The starting design is a 90-residue minibinder modelled against a mostly helical face of a DUF1318 domain-containing protein from Enterobacterales. All structures and binding effects described here are computed, and none has been measured.

Target sequence: MKAIYAGITAFFLLFSSASWALTLQDAKRQGLVGETLSGYLAPVNESAQAKEFADKINQARLEQYKKVAEQNGLRTEDVAKMAGKKLIDRAPSGEYVKGINGLWLKK

Starting binder sequence: MSILEILLKEFKEKVKERLGRDLTEENEKIAKEVIEKEMENPDSEEALPAKAILLLDFAGVFGENEEEEIDFDKINDIFKDIMEIYKELQ

In silico complex, binder last:
């Protein structure tokens, strides 16, 4: 049984990307999602798993951006854009970021 | 020690006391920028972008700290107290 799956990555998304086990750091390292100038993650490839993961993280981020915006008299969108710039600037080598032209760049 | 250095030291101590946290090197750099801008013009909005980034950094958005619920009112109150100290040092 174990030897059978050794030549197959068929469970690639189901086993290696179980939603409760996948961290944001792992998702970015694997190129599943990437940072954008808007301050939100986008799927690098439009897989359902990448979209679901990005949506979950982005929901949590939106709540943080709203709280910070309210505390400082800023617009939520402007806080998100400031965060996005910083997240892109700090992204380590090998991660994907989405540039101004909407194109993916691998850091 | 300059006035800015005194105020930054007070900020670090109050964060430790009220939030139980030490500042990272990045936290300290951003907080210094906020304090500098507020010293130049206390009613100016010039410090707000840096303050927003600092709050997000404390909340763990940038991955330097473990993500946690942060009472942003406490941080803003600390900055208010720092500016009161500044007024007394004139």

The binder's third helix lies across the site, with Pro49 and Ile53 against the target's Met82, Leu55 against its Val68, and Leu56 among its Gln64, Tyr65, Val68 and Val79. In the following loop, the binder's Val61 meets the target's Gln64, and Phe62 covers the target's Ala83, Lys86 and Leu87. From helix 4, Phe72 rests on the target's Lys67, Val68 and Gln71, while Asp73 and Asn76 hydrogen-bond to that glutamine. Salt bridges join the binder's Glu26 and Glu64 to the target's Lys86 and Arg90, respectively.

Every mutation is made in the binder. Each trial is compared with the parent sequence, the best design up to that point.

## Trial 1: positions 48, 56 and 64

What happens when Leu48Tyr and Leu56Phe in helix 3 are combined with Glu64Ile in the loop?

Result: The set is predicted to be very harmful. The variant cannot be placed reliably on the target, so its contacts are unknown. In the parent, Leu48 only grazes the target's Asn72 and Leu74, whereas Leu56 is well surrounded and Glu64 pairs with the target's Arg90. Crowding by the ring at 56 or loss of the salt bridge could be responsible, but no mutation is tested separately.

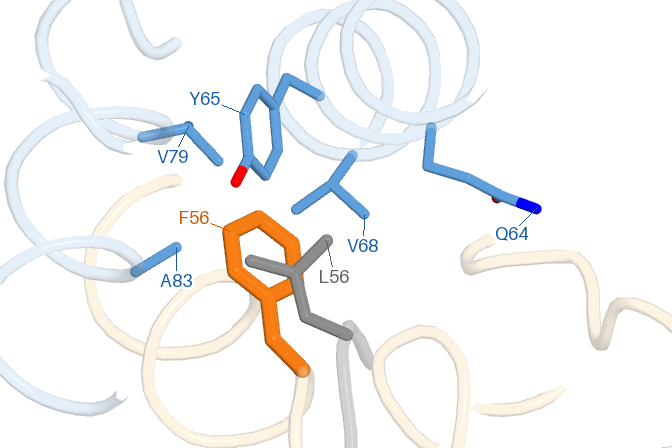
Leu56Phe, with the variant laid onto the parent's pose near the target's Gln64, Tyr65, Val68 and Val79, showing the old side chain in gray, the new one in orange and target residues in blue. Here and below, any dashes link polar atoms that lie close in one sampled model; the text goes by what most predictions agree on, which may be fewer bonds.

## Trial 2: positions 26, 56 and 72

How does Leu56Phe fare alongside Glu26Val in helix 2 and Phe72Tyr in helix 4?

Result: The modelled interaction gets much weaker, again with no trustworthy placement. Valine cannot keep Glu26's salt bridge to the target's Lys86, and tyrosine adds a polar hydroxyl to the ring beside the target's Val68. Leu56Phe is common to both trials, which makes it a suspect without establishing its role.

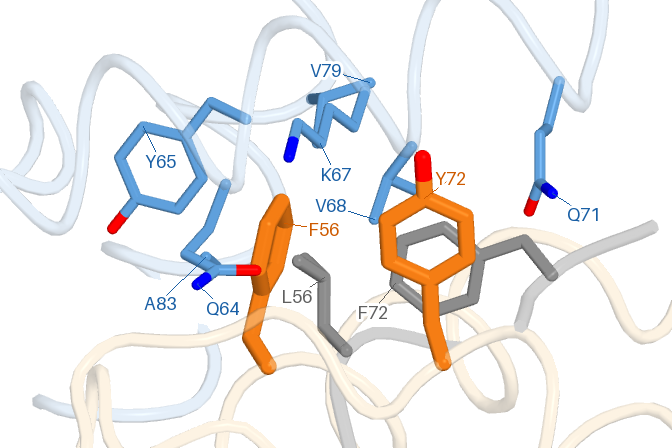
Leu56Phe and Phe72Tyr, with target residues including Tyr65, Lys67, Val68 and Gln71.

## Trial 3: position 67

What does Glu67Phe do in the loop before helix 4?

Result: This mutation is predicted to be helpful. The glutamate has no lasting contact with the target, while the phenylalanine lies against the target's Ala60, Arg61 and Gln64. Arginine and glutamine have nonpolar stretches below their polar tips, and the ring probably gains by covering these along with the alanine. The binder's Glu64 also picks up a hydrogen bond to the target's Gln25. Glu67Phe joins the parent sequence.

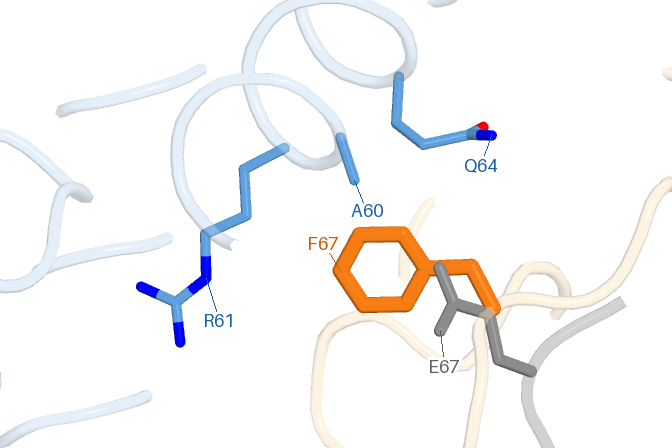
Glu67Phe beside the target's Ala60, Arg61 and Gln64.

## Trial 4: positions 48, 55 and 72

What follows from three nonpolar swaps, Leu48Ile and Leu55Val in helix 3 and Phe72Leu in helix 4?

Result: Predicted binding becomes far weaker, and the parent stays. Ile48 sits closer to the target's Asn72 and Leu74, and Val55 still reaches its Val68. Leu72 keeps the target's Lys67 and Gln71, adding a backbone hydrogen bond to the latter, but loses Val68. Smaller side chains at 55 and 72 may leave that valine poorly covered, though their effects cannot be separated.

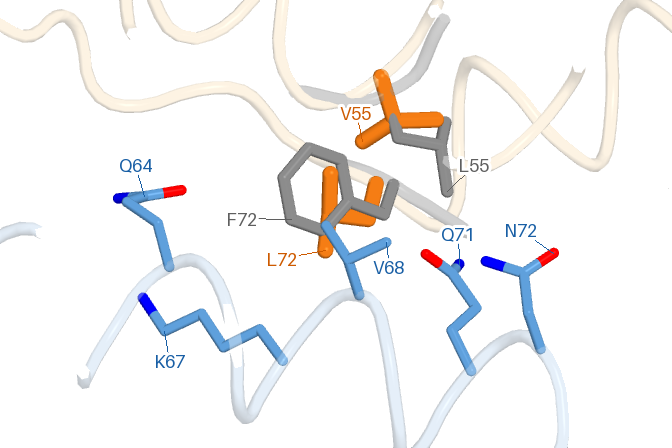
Phe72Leu and Leu55Val, with the target's Gln64, Lys67, Val68, Gln71 and Asn72.

## Trial 5: position 61

Does one more carbon in the loop, through Val61Leu, make a difference?

Result: The modelled interaction gets stronger. Valine touches the target's Gln64, whereas leucine extends to its Tyr65, Ala83 and Leu87, a more hydrophobic setting that plausibly suits it. Nearby, the binder's Ile53 takes over from Phe62 in touching the target's Ala83, and Glu26 gains a salt bridge to the target's Arg90. Val61Leu is carried forward.

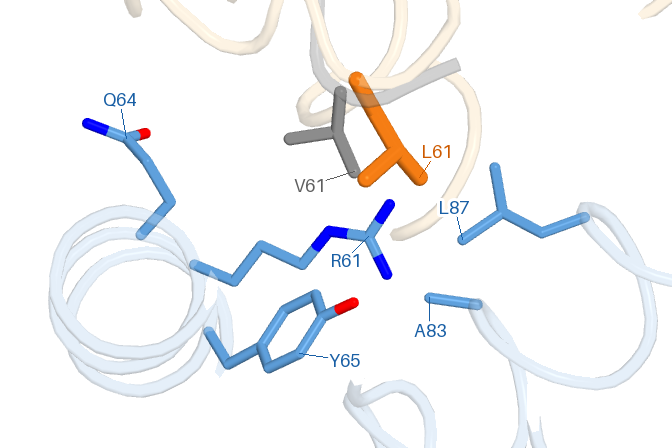
Val61Leu among the target's Arg61, Gln64, Tyr65, Ala83 and Leu87.

## Trial 6: position 48

How does the design respond to a positive charge in helix 3, from Leu48Arg?

Result: The mutation is predicted to be harmful and is dropped. Like leucine, arginine only brushes the target's loop around Leu74, although the binder's Ala52 now meets the target's Asn72. The new charge finds no partner, but these small contact changes do not clearly explain the loss.

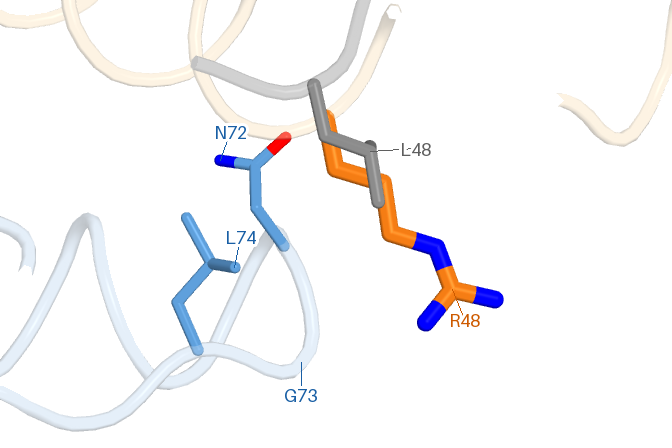
Leu48Arg near the target's Asn72, Gly73 and Leu74.

## Trial 7: position 49

What about a positive charge one residue along, with Pro49Lys?

Result: This is predicted to be harmless, with no clear gain. Lysine keeps proline's contact with the target's Met82 and also reaches its Leu74, presumably using its long hydrocarbon stem. Elsewhere, the binder's Glu66 gains a salt bridge to the target's Arg61, while Ile53 loses the target's Ala83. The parent keeps proline.

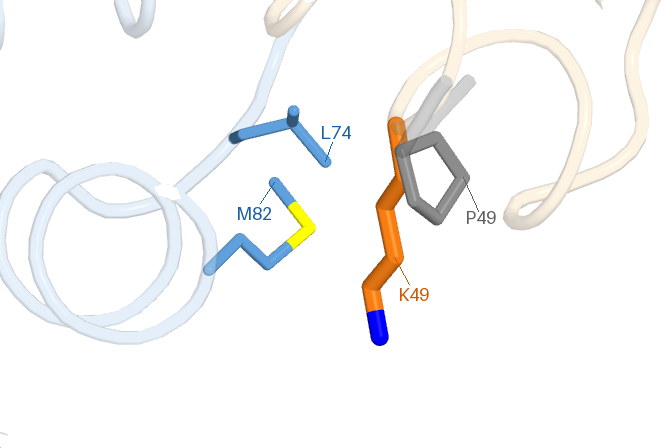
Pro49Lys with the target's Leu74 and Met82.

## Trial 8: positions 48, 62 and 68

What is the effect of Leu48Ile together with the loop mutations Phe62Gln and Glu68Ala?

Result: The modelled interaction weakens sharply, leaving no dependable arrangement of the complex. In the parent, Leu48 is peripheral and Glu68 makes no consistent contact, but Phe62 spans the target's Lys86, Leu87 and Arg90. Replacing that ring with a polar amide is the likeliest cause, although it is not isolated here.

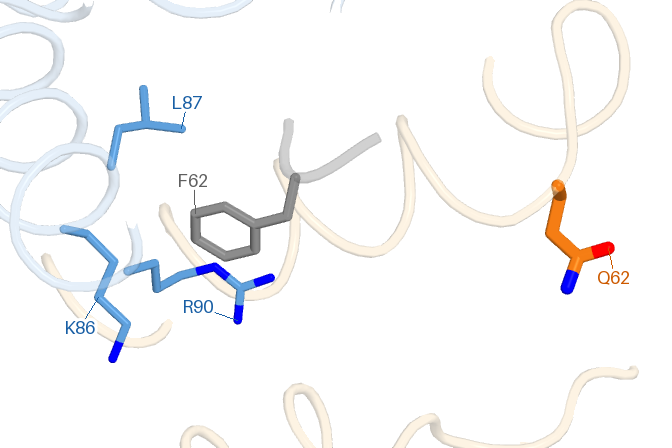
Phe62Gln, with the variant laid onto the parent's pose beside the target's Lys86, Leu87 and Arg90.

## Trial 9: position 63

What happens when Gly63Ile adds a branched side chain to the loop?

Result: Predicted binding gets weaker, so glycine stays. Glycine skims the target's Leu24, and isoleucine makes no persistent contact at all. Isoleucine branches right next to the backbone and may restrict the loop's shape, though the contacts alone say little.

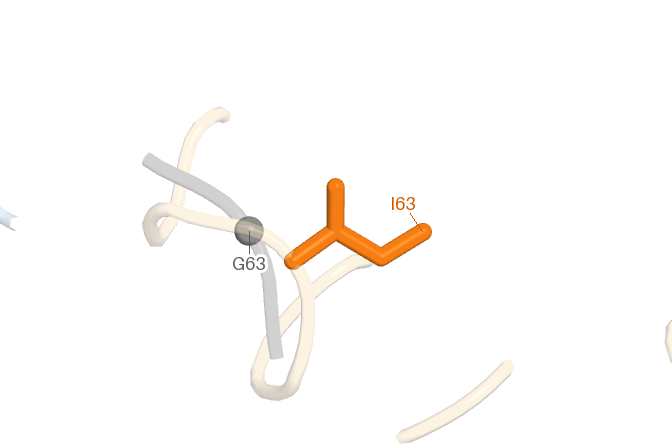
Gly63Ile, with no target residue close enough to be drawn.

## Trial 10: position 64

How does an aromatic ring fare at the next loop position, with Glu64Phe?

Result: It is predicted to be harmful, and the parent is retained. In this parent, Glu64 lies against the target's Thr23 and Leu24 and hydrogen-bonds to the backbone of its Leu24 and Gln25. Phenylalanine's side chain cannot make those bonds and finds no replacement contact. New contacts from the binder's Ile30 and Leu61 apparently do not compensate.

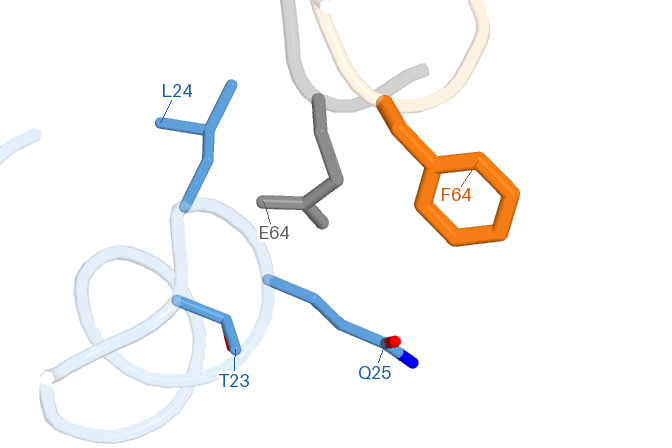
Glu64Phe near the target's Thr23, Leu24 and Gln25.

## Trial 11: positions 48, 65 and 67

What comes of combining Leu48Ile with Asn65Asp and the reversion Phe67Glu in the loop?

Result: The modelled interaction gets weaker, and none of the mutations is kept. Ile48 again settles against the target's Asn72 and Leu74. Asp65 loses asparagine's contacts with the target's Leu24 and Ile57 and its hydrogen bond to the target's Arg61. Glu67 gives up the ring's patch, and the binder's Leu61 leaves the target's Ala83 and Leu87. This agrees with trial 3, though the reversion may not account for everything.

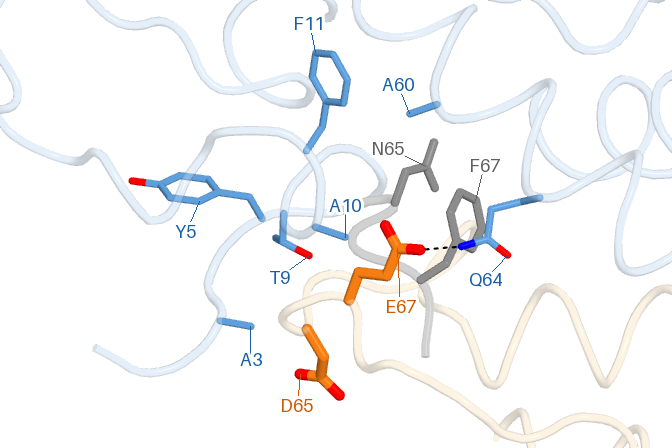
Phe67Glu and Asn65Asp, with target residues including Tyr5, Phe11, Ala60 and Gln64.

## Trial 12: positions 62, 67 and 72

How do aliphatic side chains compare with rings when Phe62Met, Phe67Leu and Phe72Leu are made together?

Result: The combination is predicted to be very harmful and is discarded. Met62 loses the target's Lys86, Leu87 and Arg90, Leu67 only skims its Gln64, and Leu72 again misses its Val68. A salt bridge does form between the binder's Asp57 and the target's Arg90. Hydrophobicity alone seems insufficient, and at least some of these sites probably need a broad ring.

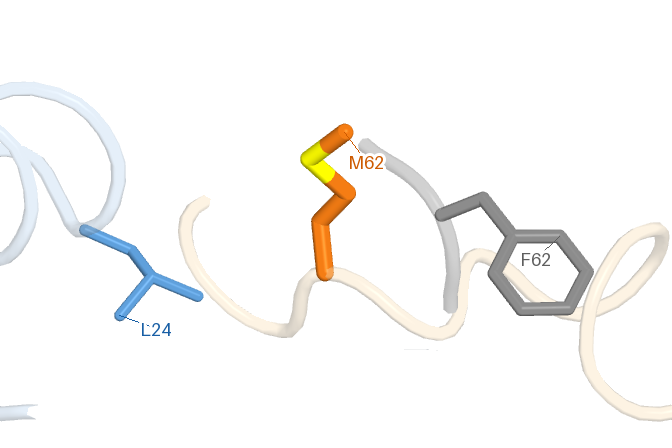
Phe62Met, with the parent binder laid onto the new pose and the target's Leu24 drawn.

## Trial 13: positions 30, 49 and 55

What happens when Ile30Phe in helix 2 accompanies Pro49Lys and Leu55Met in helix 3?

Result: The modelled interaction gets stronger. Phe30 rests on the target's Lys86, which isoleucine hardly reaches. Lys49 again spans the target's Leu74 and Met82, and flexible Met55 keeps its Val68 while adding its Gln71. The gain comes despite the loss of Glu26's salt bridge to the target's Lys86 and of Ile53's and Leu61's contacts with its Ala83. Since Pro49Lys is neutral alone, the other mutations probably contribute, but neither can be singled out. All three enter the parent sequence.

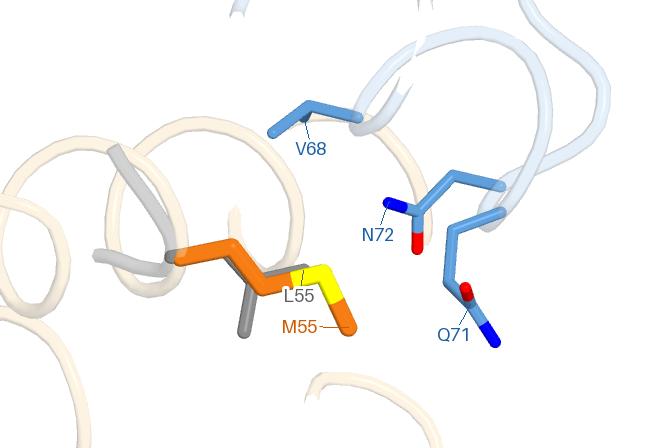
Leu55Met with the target's Val68, Gln71 and Asn72.

## Trial 14: position 53

What does a much larger side chain do in helix 3, with Ile53Trp?

Result: The change is predicted to be harmful, so isoleucine remains. Tryptophan keeps the target's Met82 and Lys86 and adds its Ala83. However, the binder's Phe30 and Phe62 both lose that lysine, and Leu61 loses the target's Arg61. The bulky ring appears to displace its neighbors.

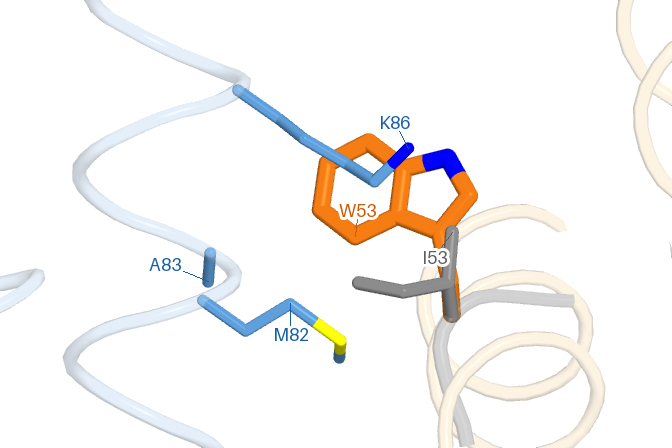
Ile53Trp beside the target's Met82, Ala83 and Lys86.

## Trial 15: position 49

Does the type of basic residue in helix 3 matter, as in Lys49Arg?

Result: Predicted binding is essentially unchanged, and lysine stays. Arginine touches the same target residues, Leu74 and Met82, suggesting that either side chain's stem serves about equally well.

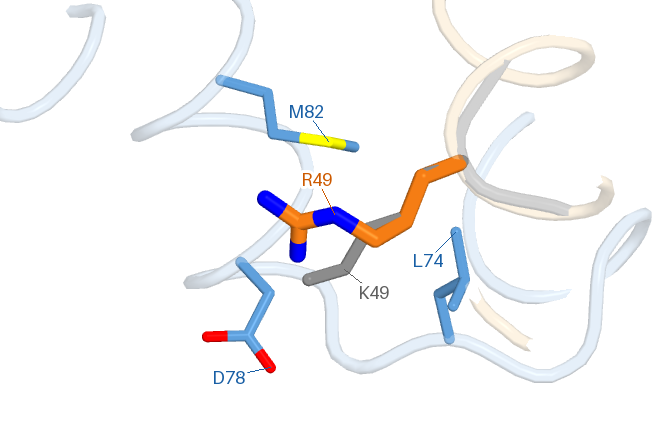
Lys49Arg with the target's Leu74, Asp78 and Met82.

## Trial 16: position 63

How does the loop respond to Gly63Leu?

Result: The mutation is predicted to be harmless but offers no advantage, so it is not adopted. Neither residue keeps contact with the target. The neighboring Glu64 shifts from the target's Gln25 to its Leu24 and Lys28, forming a salt bridge with the lysine. Position 63 therefore need not be glycine. Leucine's more distant branch point may explain the contrast with isoleucine, although the parents also differ.

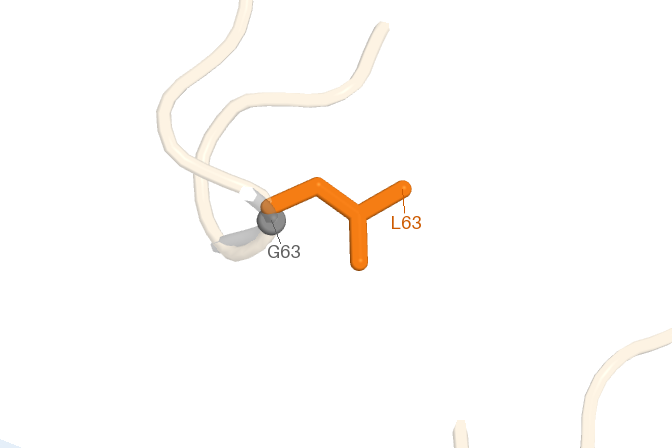
Gly63Leu, with no target residue close enough to be drawn.

## The final design

The best design is the one from trial 13, carrying Ile30Phe, Pro49Lys, Leu55Met, Val61Leu and Glu67Phe. Its modelled interaction is far stronger than the starting design's, and its interface is predicted with confidence.

Final binder sequence: MSILEILLKEFKEKVKERLGRDLTEENEKFAKEVIEKEMENPDSEEALKAKAILMLDFAGLFGENEFEEIDFDKINDIFKDIMEIYKELQ

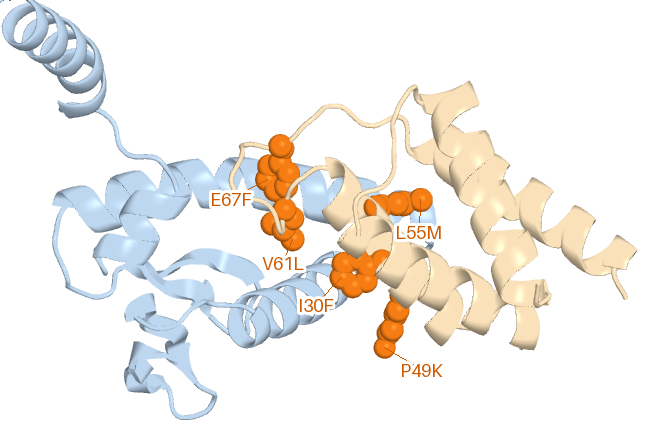
The whole final complex, with the target in pale blue, the binder in pale orange and side chains that differ from the start as orange spheres.

## What this target wants from a binder

The predictions favor nonpolar side chains that cover the target's hydrophobic residues and the stems of its lysines, arginines and glutamines. The clearest evidence supports phenylalanine at binder position 67, over the target's Ala60, Arg61 and Gln64, and leucine at 61, reaching its Leu87. Grouped mutations suggest keeping Phe62 against the target's Lys86, Leu87 and Arg90, and Leu56 and Phe72 around its Val68. Phe30 on the target's Lys86 and Met55 on its Val68 and Gln71 are favored as part of a set.

Polar contacts complete the modelled interface, with the binder's Glu26 pairing with the target's Arg90 and Asp73 bonding to its Gln71. Glutamate is preferred to phenylalanine at 64, and position 49 accepts proline, lysine or arginine.

The predictions argue against tryptophan at 53, where isoleucine seems to leave room for its neighbors, and against arginine at 48 and isoleucine at 63. They also discourage stripping out the interface's aromatic rings. A larger side chain appears to pay off when it reaches uncovered target surface without displacing the contacts around it.